# Fitting a nanobody to a helical surface

How does a binder cover a patch of oily side chains without stranding the polar and charged groups around it? That is the problem at this largely helical site on an AMP-dependent synthetase/ligase domain-containing protein from Acidobacteriota. Every structure and binding effect here comes from a model that predicts complexes and judges their interfaces, not from measurement.

The target, possibly one domain of the full protein: MREVKNLMADDLISTIYRERIRAARTRRFDLNAVAKASSIIIMHTLLGIELKIGRCRILCPDLTTAKYLSVFARLGVQTVAVPYDITQISRLAEDLDSSFSKMLLLTASLSTDHGERILKRAVNALIKDQRDEINSIGSGPAVPQFNQNTKQRRPQNS

The starting nanobody: QVQLVETGGGLVQPGGSLKLSCAASGSSLSNFLMGWYRQAPGKQRELVATMASSGFKLSEDSVKGRFTISRDNAKNTVYLQMNSLKPEDTAVYYCNALREVADFTSYWGQGTQVTVSS

Computed backbone of the complex, before any changes:
Amino acid sequence: MREVKNLMADDLISTIYRERIRAARTRRFDLNAVAKASSIIIMHTLLGIELKIGRCRILCPDLTTAKYLSVFARLGVQTVAVPYDITQISRLAEDLDSSFSKMLLLTASLSTDHGERILKRAVNALIKDQRDEINSIGSGPAVPQFNQNTKQRRPQNS
Amino acid sequence: QVQLVETGGGLVQPGGSLKLSCAASGSSLSNFLMGWYRQAPGKQRELVATMASSGFKLSEDSVKGRFTISRDNAKNTVYLQMNSLKPEDTAVYYCNALREVADFTSYWGQGTQVTVSS
């Protein structure tokens, strides 16, 4: 829905991902999530903090990281960049959750006259759009490039 | 599966106040984006205010500073405090619950009439 994206502007999850997350020192994290998970729940278990995505469970380092990852699980992103700095993760998790909520709200508001099937289709299209953009941006290397790649692999003739 | 019942509408003079309530049954509201919408005769239904389960709030510019959405999880109820009411606020007010995950199912109440008139 182009109108929702225009109203969201810099609050889009993909924009936050490109400009704030991929700009930070991050590591790759595999969620093993399916795009259409029926439930996403953060659980406090004897093993620690777990993020349940449908039938799959992922042990998370802490509650803050679980909250962060849960937004990308709602989008169905299977591999995502995660900042090393826990305080960055906390701030981002709040903003990402607010962005997802705003996306739902705007889509619902614009779809009220078209029925529930149109609403569900519009939400799923926006989720797919955001997931595809994040996948296109990528999750980066396992370690920050600045430490290892400043001078290597540069195309000499390109 | 989720039933929503609005109460608190009525006739009020310009400048007056009303508090709308939306009681939910059949499920906890803790997993829902809750909203108030309104529809005046001959107009499209429009958003008034919403509150996500995270606490994130958004309201329409025309009601900012005058209307406040809140929720009471113990009572499974959402409220809209409406102050400084204007004749332009006259409408049927609807409560909406939108599931924040999975199938994004939406539930509507039947509405409550608010009339602001001298």

Numbering runs sequentially along each chain rather than by an antibody scheme. Each round is compared with the current lead, initially the starting nanobody.

1. What happens with F to M at position 104? This CDR3 phenylalanine rests against the target's L104, V123 and I127. The variant ranks worse and is dropped. The model cannot place it reliably, so there are no contacts to read, but a flexible chain may fill this hydrophobic patch less well than a flat ring.

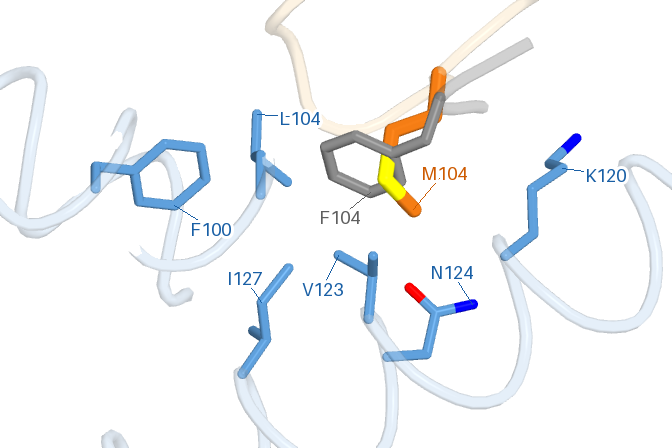
F to M at binder position 104 near target L104, V123 and I127, with the old side chain gray, the new one orange and target residues blue. Only one of the repeated predictions is pictured each time, with dashes for its possible hydrogen bonds; the text counts only contacts that most of the models share.

2. How does CDR2 respond to A to L at position 52 together with F to W at position 56? The alanine grazes target S101, while the phenylalanine lies against target S98 and K102. Predicted affinity decreases, and neither replacement stays. No dependable pose emerges. Both side chains grow, so crowding is plausible, though either could be responsible.

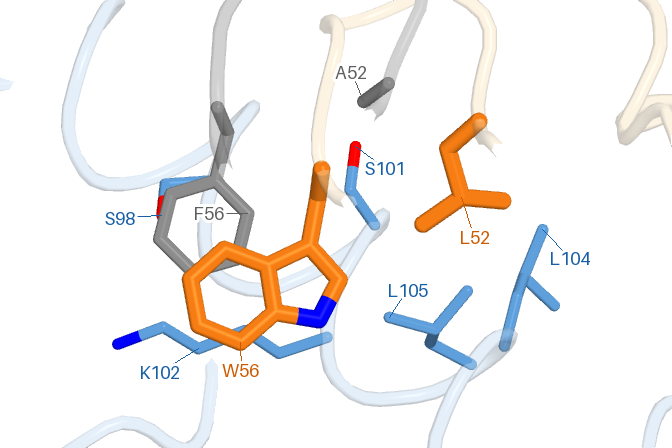
A to L at position 52 and F to W at position 56, beside target S98, S101, K102 and L105.

3. What if bulk shifts within CDR3, through A to L at position 102 and F to V at position 104? The alanine contacts target S38, and the ring covers target L104, V123 and I127. The pair underperforms in silico and is discarded. Its placement is uncertain, so loss of the ring is only a suspected cause.

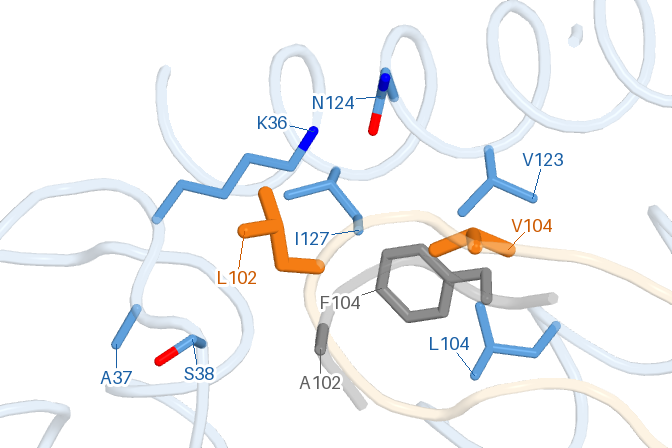
A to L at position 102 and F to V at position 104, near target S38, L104, V123 and I127.

4. And if F to V at position 104 comes with S to D at position 54? The ring sits on that same hydrophobic patch, and the serine hydrogen-bonds to target D97. This design ranks far worse, leaving the lead unchanged. The model settles on no trustworthy arrangement, but repulsion between the new aspartate and target D97 may compound the loss of the ring.

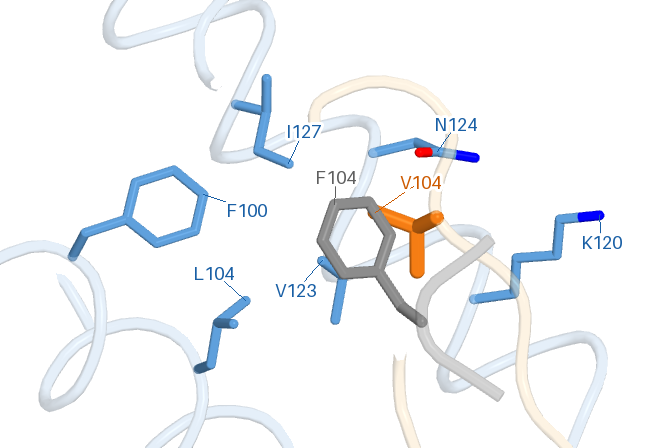
F to V at position 104, among target F100, L104, V123 and I127.

5. What about F to L at position 104 alone, offering target L104, V123 and I127 a branched side chain in place of the ring? The variant is predicted to bind more weakly and is set aside. Leucine meets target K120 and V123 but gives up the other partners, and binder A102 loses target S38. Hydrophobicity alone seems insufficient without the ring's breadth.

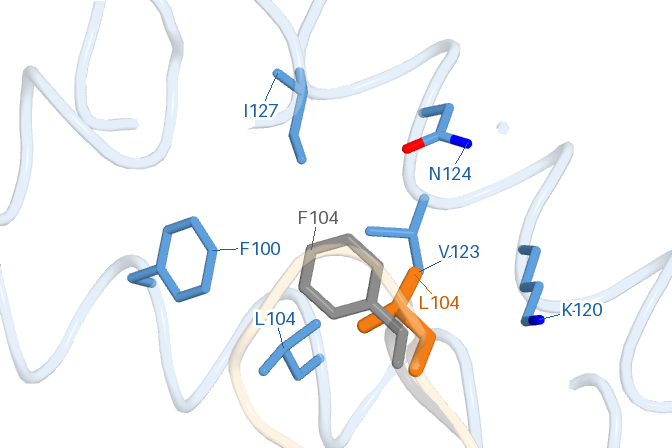
F to L at position 104, with target L104, K120, V123 and I127.

6. What does a hydroxyl do, in F to Y at position 56? The phenylalanine leans on target S98 and K102. The modelled interface improves, and this becomes the current lead. Tyrosine keeps those partners and adds target S101 and L105. A ring with a polar tip probably suits a stretch of helix that mixes serines with lysine and leucine.

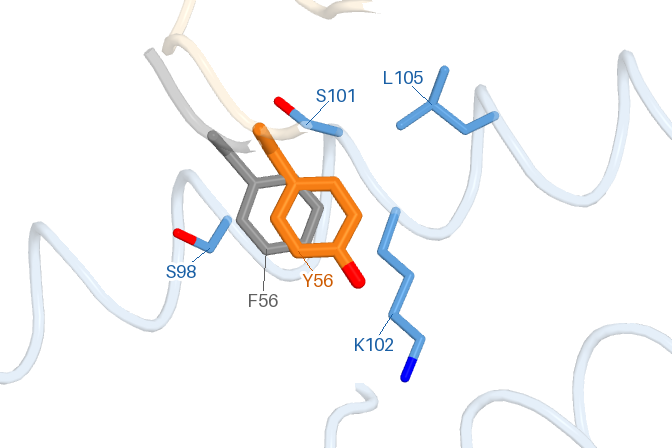
F to Y at position 56, alongside target S98, S101, K102 and L105.

7. How do Y to L at position 56 and R to D at position 99 fare? The tyrosine spans target S98, S101, K102 and L105, while the arginine only brushes target S38. Predicted affinity decreases, so both old residues stay. Leucine merely skims target D97, S98 and S101, and aspartate finds no lasting partner, although binder V101 gains target S39. Lost ring contact is a likely cause, but the charge reversal may contribute.

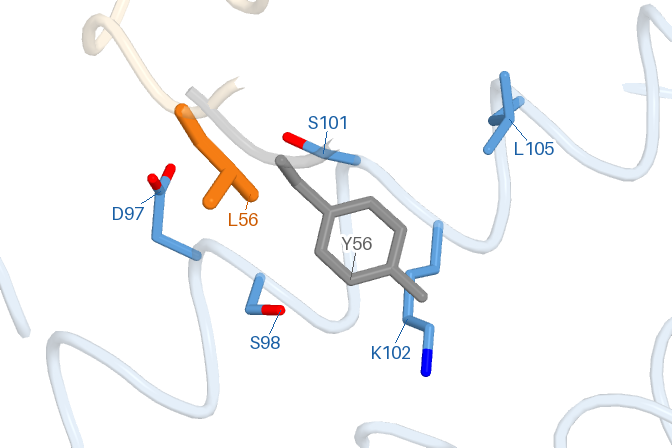
Y to L at position 56, near target D97, S98, S101, K102 and L105.

8. What comes of F to Y at position 104? In the current lead, this ring touches target L104, V123, N124 and I127. The ranking is essentially unchanged, and phenylalanine is retained. Tyrosine reaches the same residues, suggesting that the aromatic ring does the work and the hydroxyl is simply tolerated.

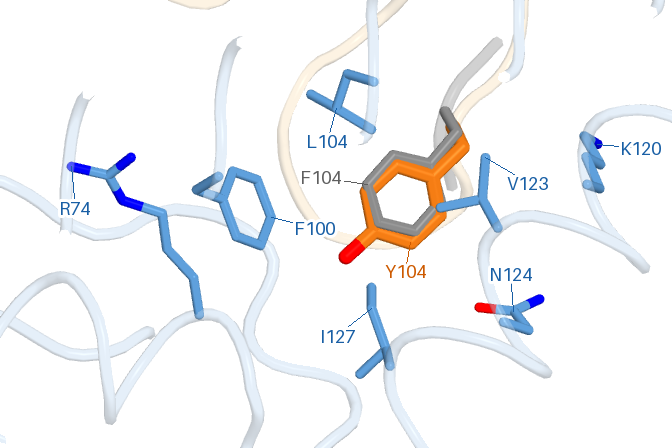
F to Y at position 104, among target L104, V123, N124 and I127.

9. What follows from S to K at position 54 with D to N at position 103? The serine now hydrogen-bonds to target S101, and the aspartate lightly touches target K120. The modelled interface deteriorates, and the lead stands. Lysine forms a salt bridge with target D97 but also approaches target R74, whose like charge may cancel the benefit. Asparagine stays marginal, and binder T105 loses a hydrogen bond to target K120, so the blame cannot be assigned cleanly.

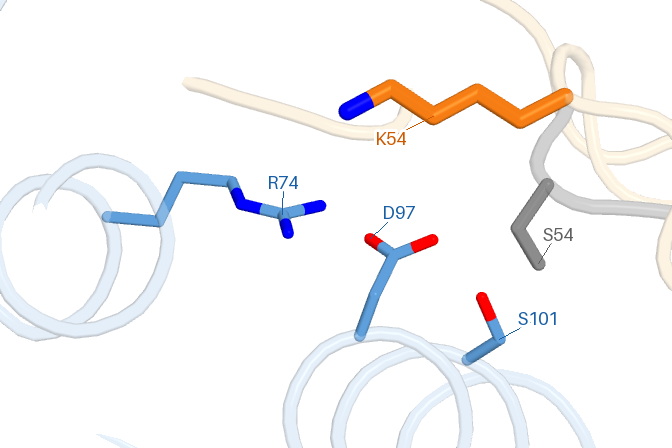
S to K at position 54, with target R74, D97 and S101.

10. Do two conservative replacements matter, L to I at position 98 and S to T at position 106? The leucine makes glancing contact with target L104, A108 and L119, and the serine has a backbone hydrogen bond with target E116. The pair outperforms the current lead in silico and is carried forward. Isoleucine settles against target L104 and L119, and threonine against target E116, although binder T105 loses its hydrogen bond to target K120. Snugger contact from either branched side chain may explain the gain.

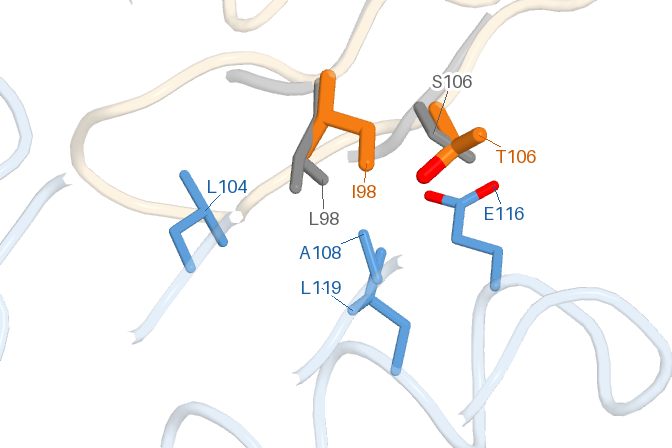
L to I at position 98 and S to T at position 106, near target L104, A108, E116 and L119.

11. What should we expect from I to R at position 98 and T to P at position 105? The isoleucine contacts target L104 and L119, while the threonine just reaches target E116 and K120. The design is predicted to bind far more tightly and takes the lead. Arginine forms a salt bridge with target E116 while still lying against L119, apparently suiting a spot where charge borders hydrocarbon. Proline has no persistent contact but may stiffen the loop, so neither earns sole credit. Elsewhere, binder A52 gains target L105, binder S53 takes over the hydrogen bond to target S101 from S54, and that serine meets target S98. Binder L33 and A102 lose target L104 and S38, respectively.

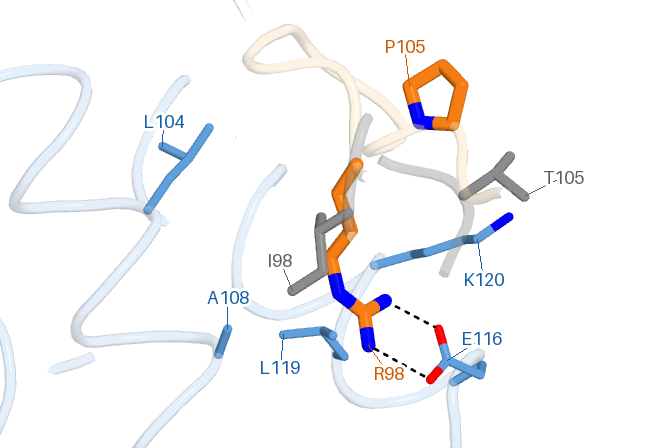
I to R at position 98 and T to P at position 105, beside target L104, E116, L119 and K120.

12. Where do Y to I at position 56 and A to G at position 102 take us? The tyrosine now rests on target K102 and L105, and the alanine grazes target N124 and I127. Predicted affinity decreases sharply, and both replacements are dropped. Isoleucine contacts target S98, S101 and L105, and glycine makes a backbone-to-backbone hydrogen bond with target A37. Binder S53 and E100 lose their hydrogen bonds to target S101, though binder S54 regains its own. The missing ring or a looser CDR3 may outweigh the new contacts.

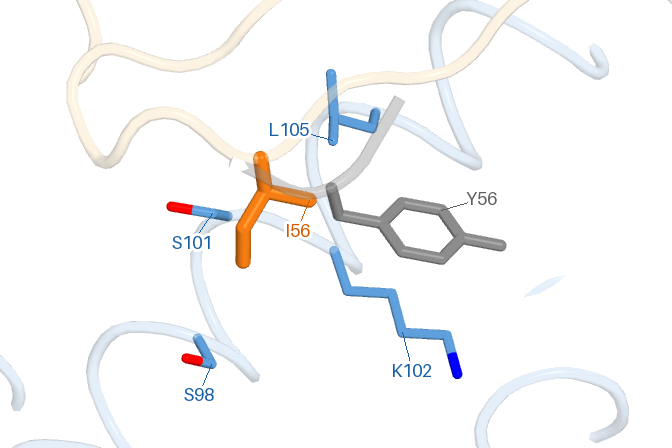
Y to I at position 56, alongside target S98, S101, K102 and L105.

13. What is the effect of E to N at position 100 with D to F at position 103? The glutamate hydrogen-bonds to target S101 and lies along it and L104. The aspartate hydrogen-bonds to target N124 through both backbone and side chain. The variant ranks far worse and is not kept. With no reliable structure to inspect, we can only infer that losing one or both polar anchors is costly.

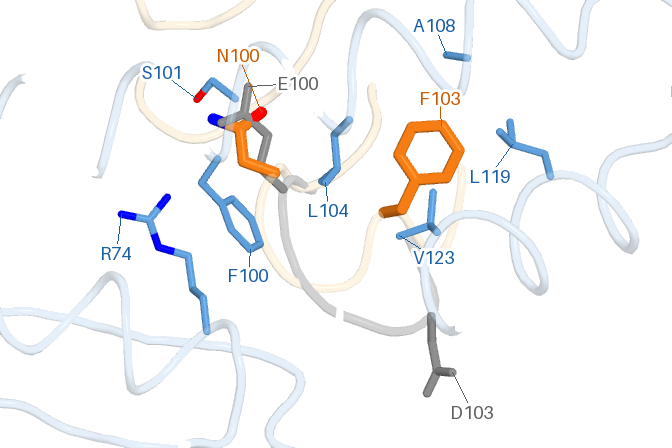
E to N at position 100 and D to F at position 103, laid onto the earlier design's pose near target R74, S101, L104 and V123.

14. What if the charges stay but the shapes change, with R to K at position 98 and E to D at position 100? The arginine engages target E116 and L119, and the glutamate target S101 and L104. This pair underperforms badly in silico, so the lead holds. The model finds no convincing pose. Reach and hydrogen-bond geometry probably matter beyond charge at one or both positions.

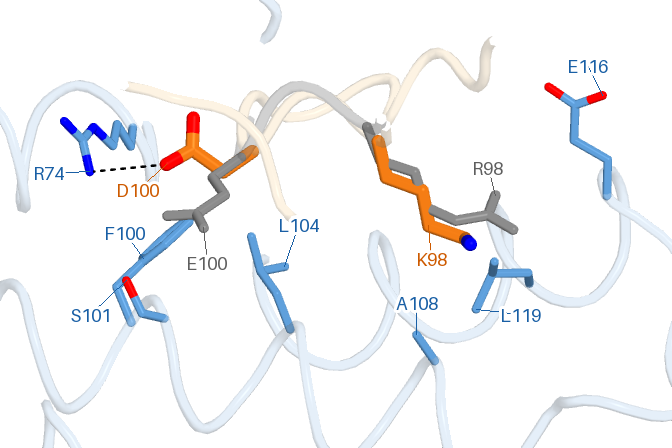
R to K at position 98 and E to D at position 100, with target S101, L104, E116 and L119.

15. How about T to F at position 50 and D to E at position 103? The threonine touches target L105, and the aspartate holds target N124. The design is predicted to bind more weakly and is left behind. Phenylalanine spreads across target L105, A108 and S109, while glutamate keeps only the backbone hydrogen bond to target N124. The lost side-chain bond may outweigh the wider contact, or the ring may carry its own cost.

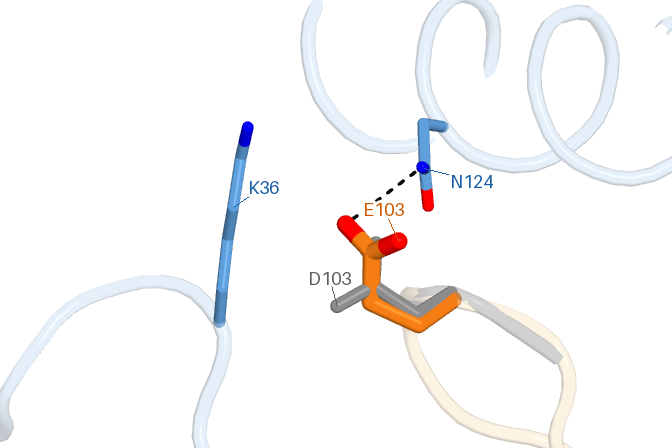
D to E at position 103, near target K36 and N124.

16. What results from S to Q at position 54 and R to G at position 99? The serine sits against target S98, and the arginine brushes target S38. The modelled interface deteriorates greatly, and neither is adopted. Glutamine lies against target D97 and hydrogen-bonds to it, while glycine has no stable partner. Binder A52 loses target L105, and binder S53 its bond to target S101, despite gains that include a salt bridge from binder E100 to target R74. A displaced CDR2 or a more flexible CDR3 could be responsible.

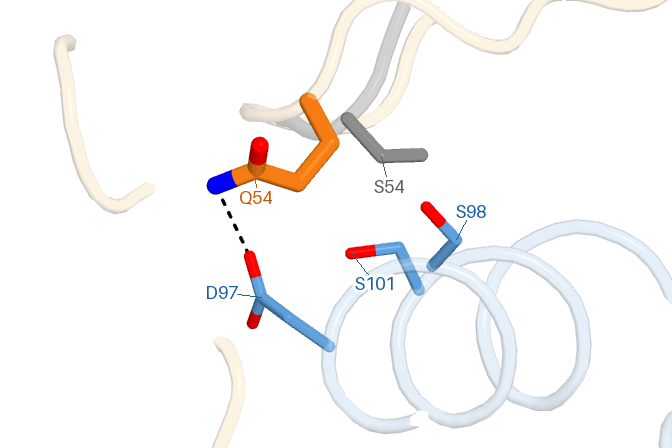
S to Q at position 54, beside target D97, S98 and S101.

The best design overall comes from round 11 and ranks far better than the start, with a confidently predicted interface. It carries F to Y at position 56, L to R at position 98, T to P at position 105 and S to T at position 106.

Its sequence: QVQLVETGGGLVQPGGSLKLSCAASGSSLSNFLMGWYRQAPGKQRELVATMASSGYKLSEDSVKGRFTISRDNAKNTVYLQMNSLKPEDTAVYYCNARREVADFPTYWGQGTQVTVSS

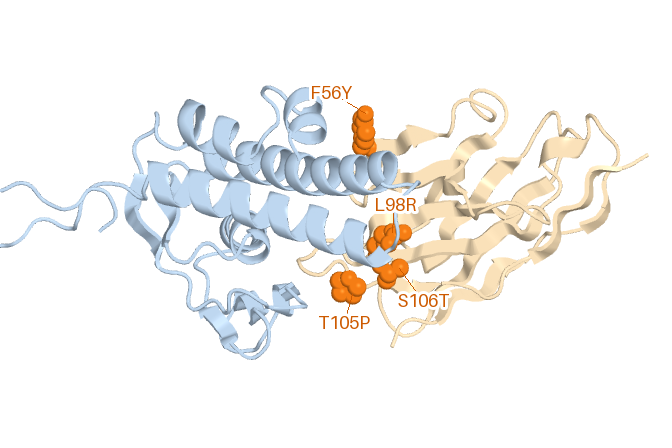
The whole final complex, with the target pale blue, the binder pale orange and side chains that differ from the start as orange spheres.

So what does this target want from a binder? The predictions favor aromatic anchors: phenylalanine or tyrosine at position 104 against target L104 and V123, and tyrosine at position 56 against target K102 and L105. Binder L33, T50, A52 and L58 also gather around target L105, while small serines at positions 53 and 54 meet target S101 and S98.

In CDR3, the predictions favor polar side chains of particular reach: R98 for target E116 and L119, E100 for target S101, and D103 for target N124. Binder P105 and T106 accompany them, though none of these five is tested alone. The predictions disfavor non-aromatic replacements at position 104 and, on the less certain evidence of paired replacements, aliphatic residues at 56, charged or longer residues at 54, glycine at 99 or 102, and even charge-preserving swaps at the polar anchors.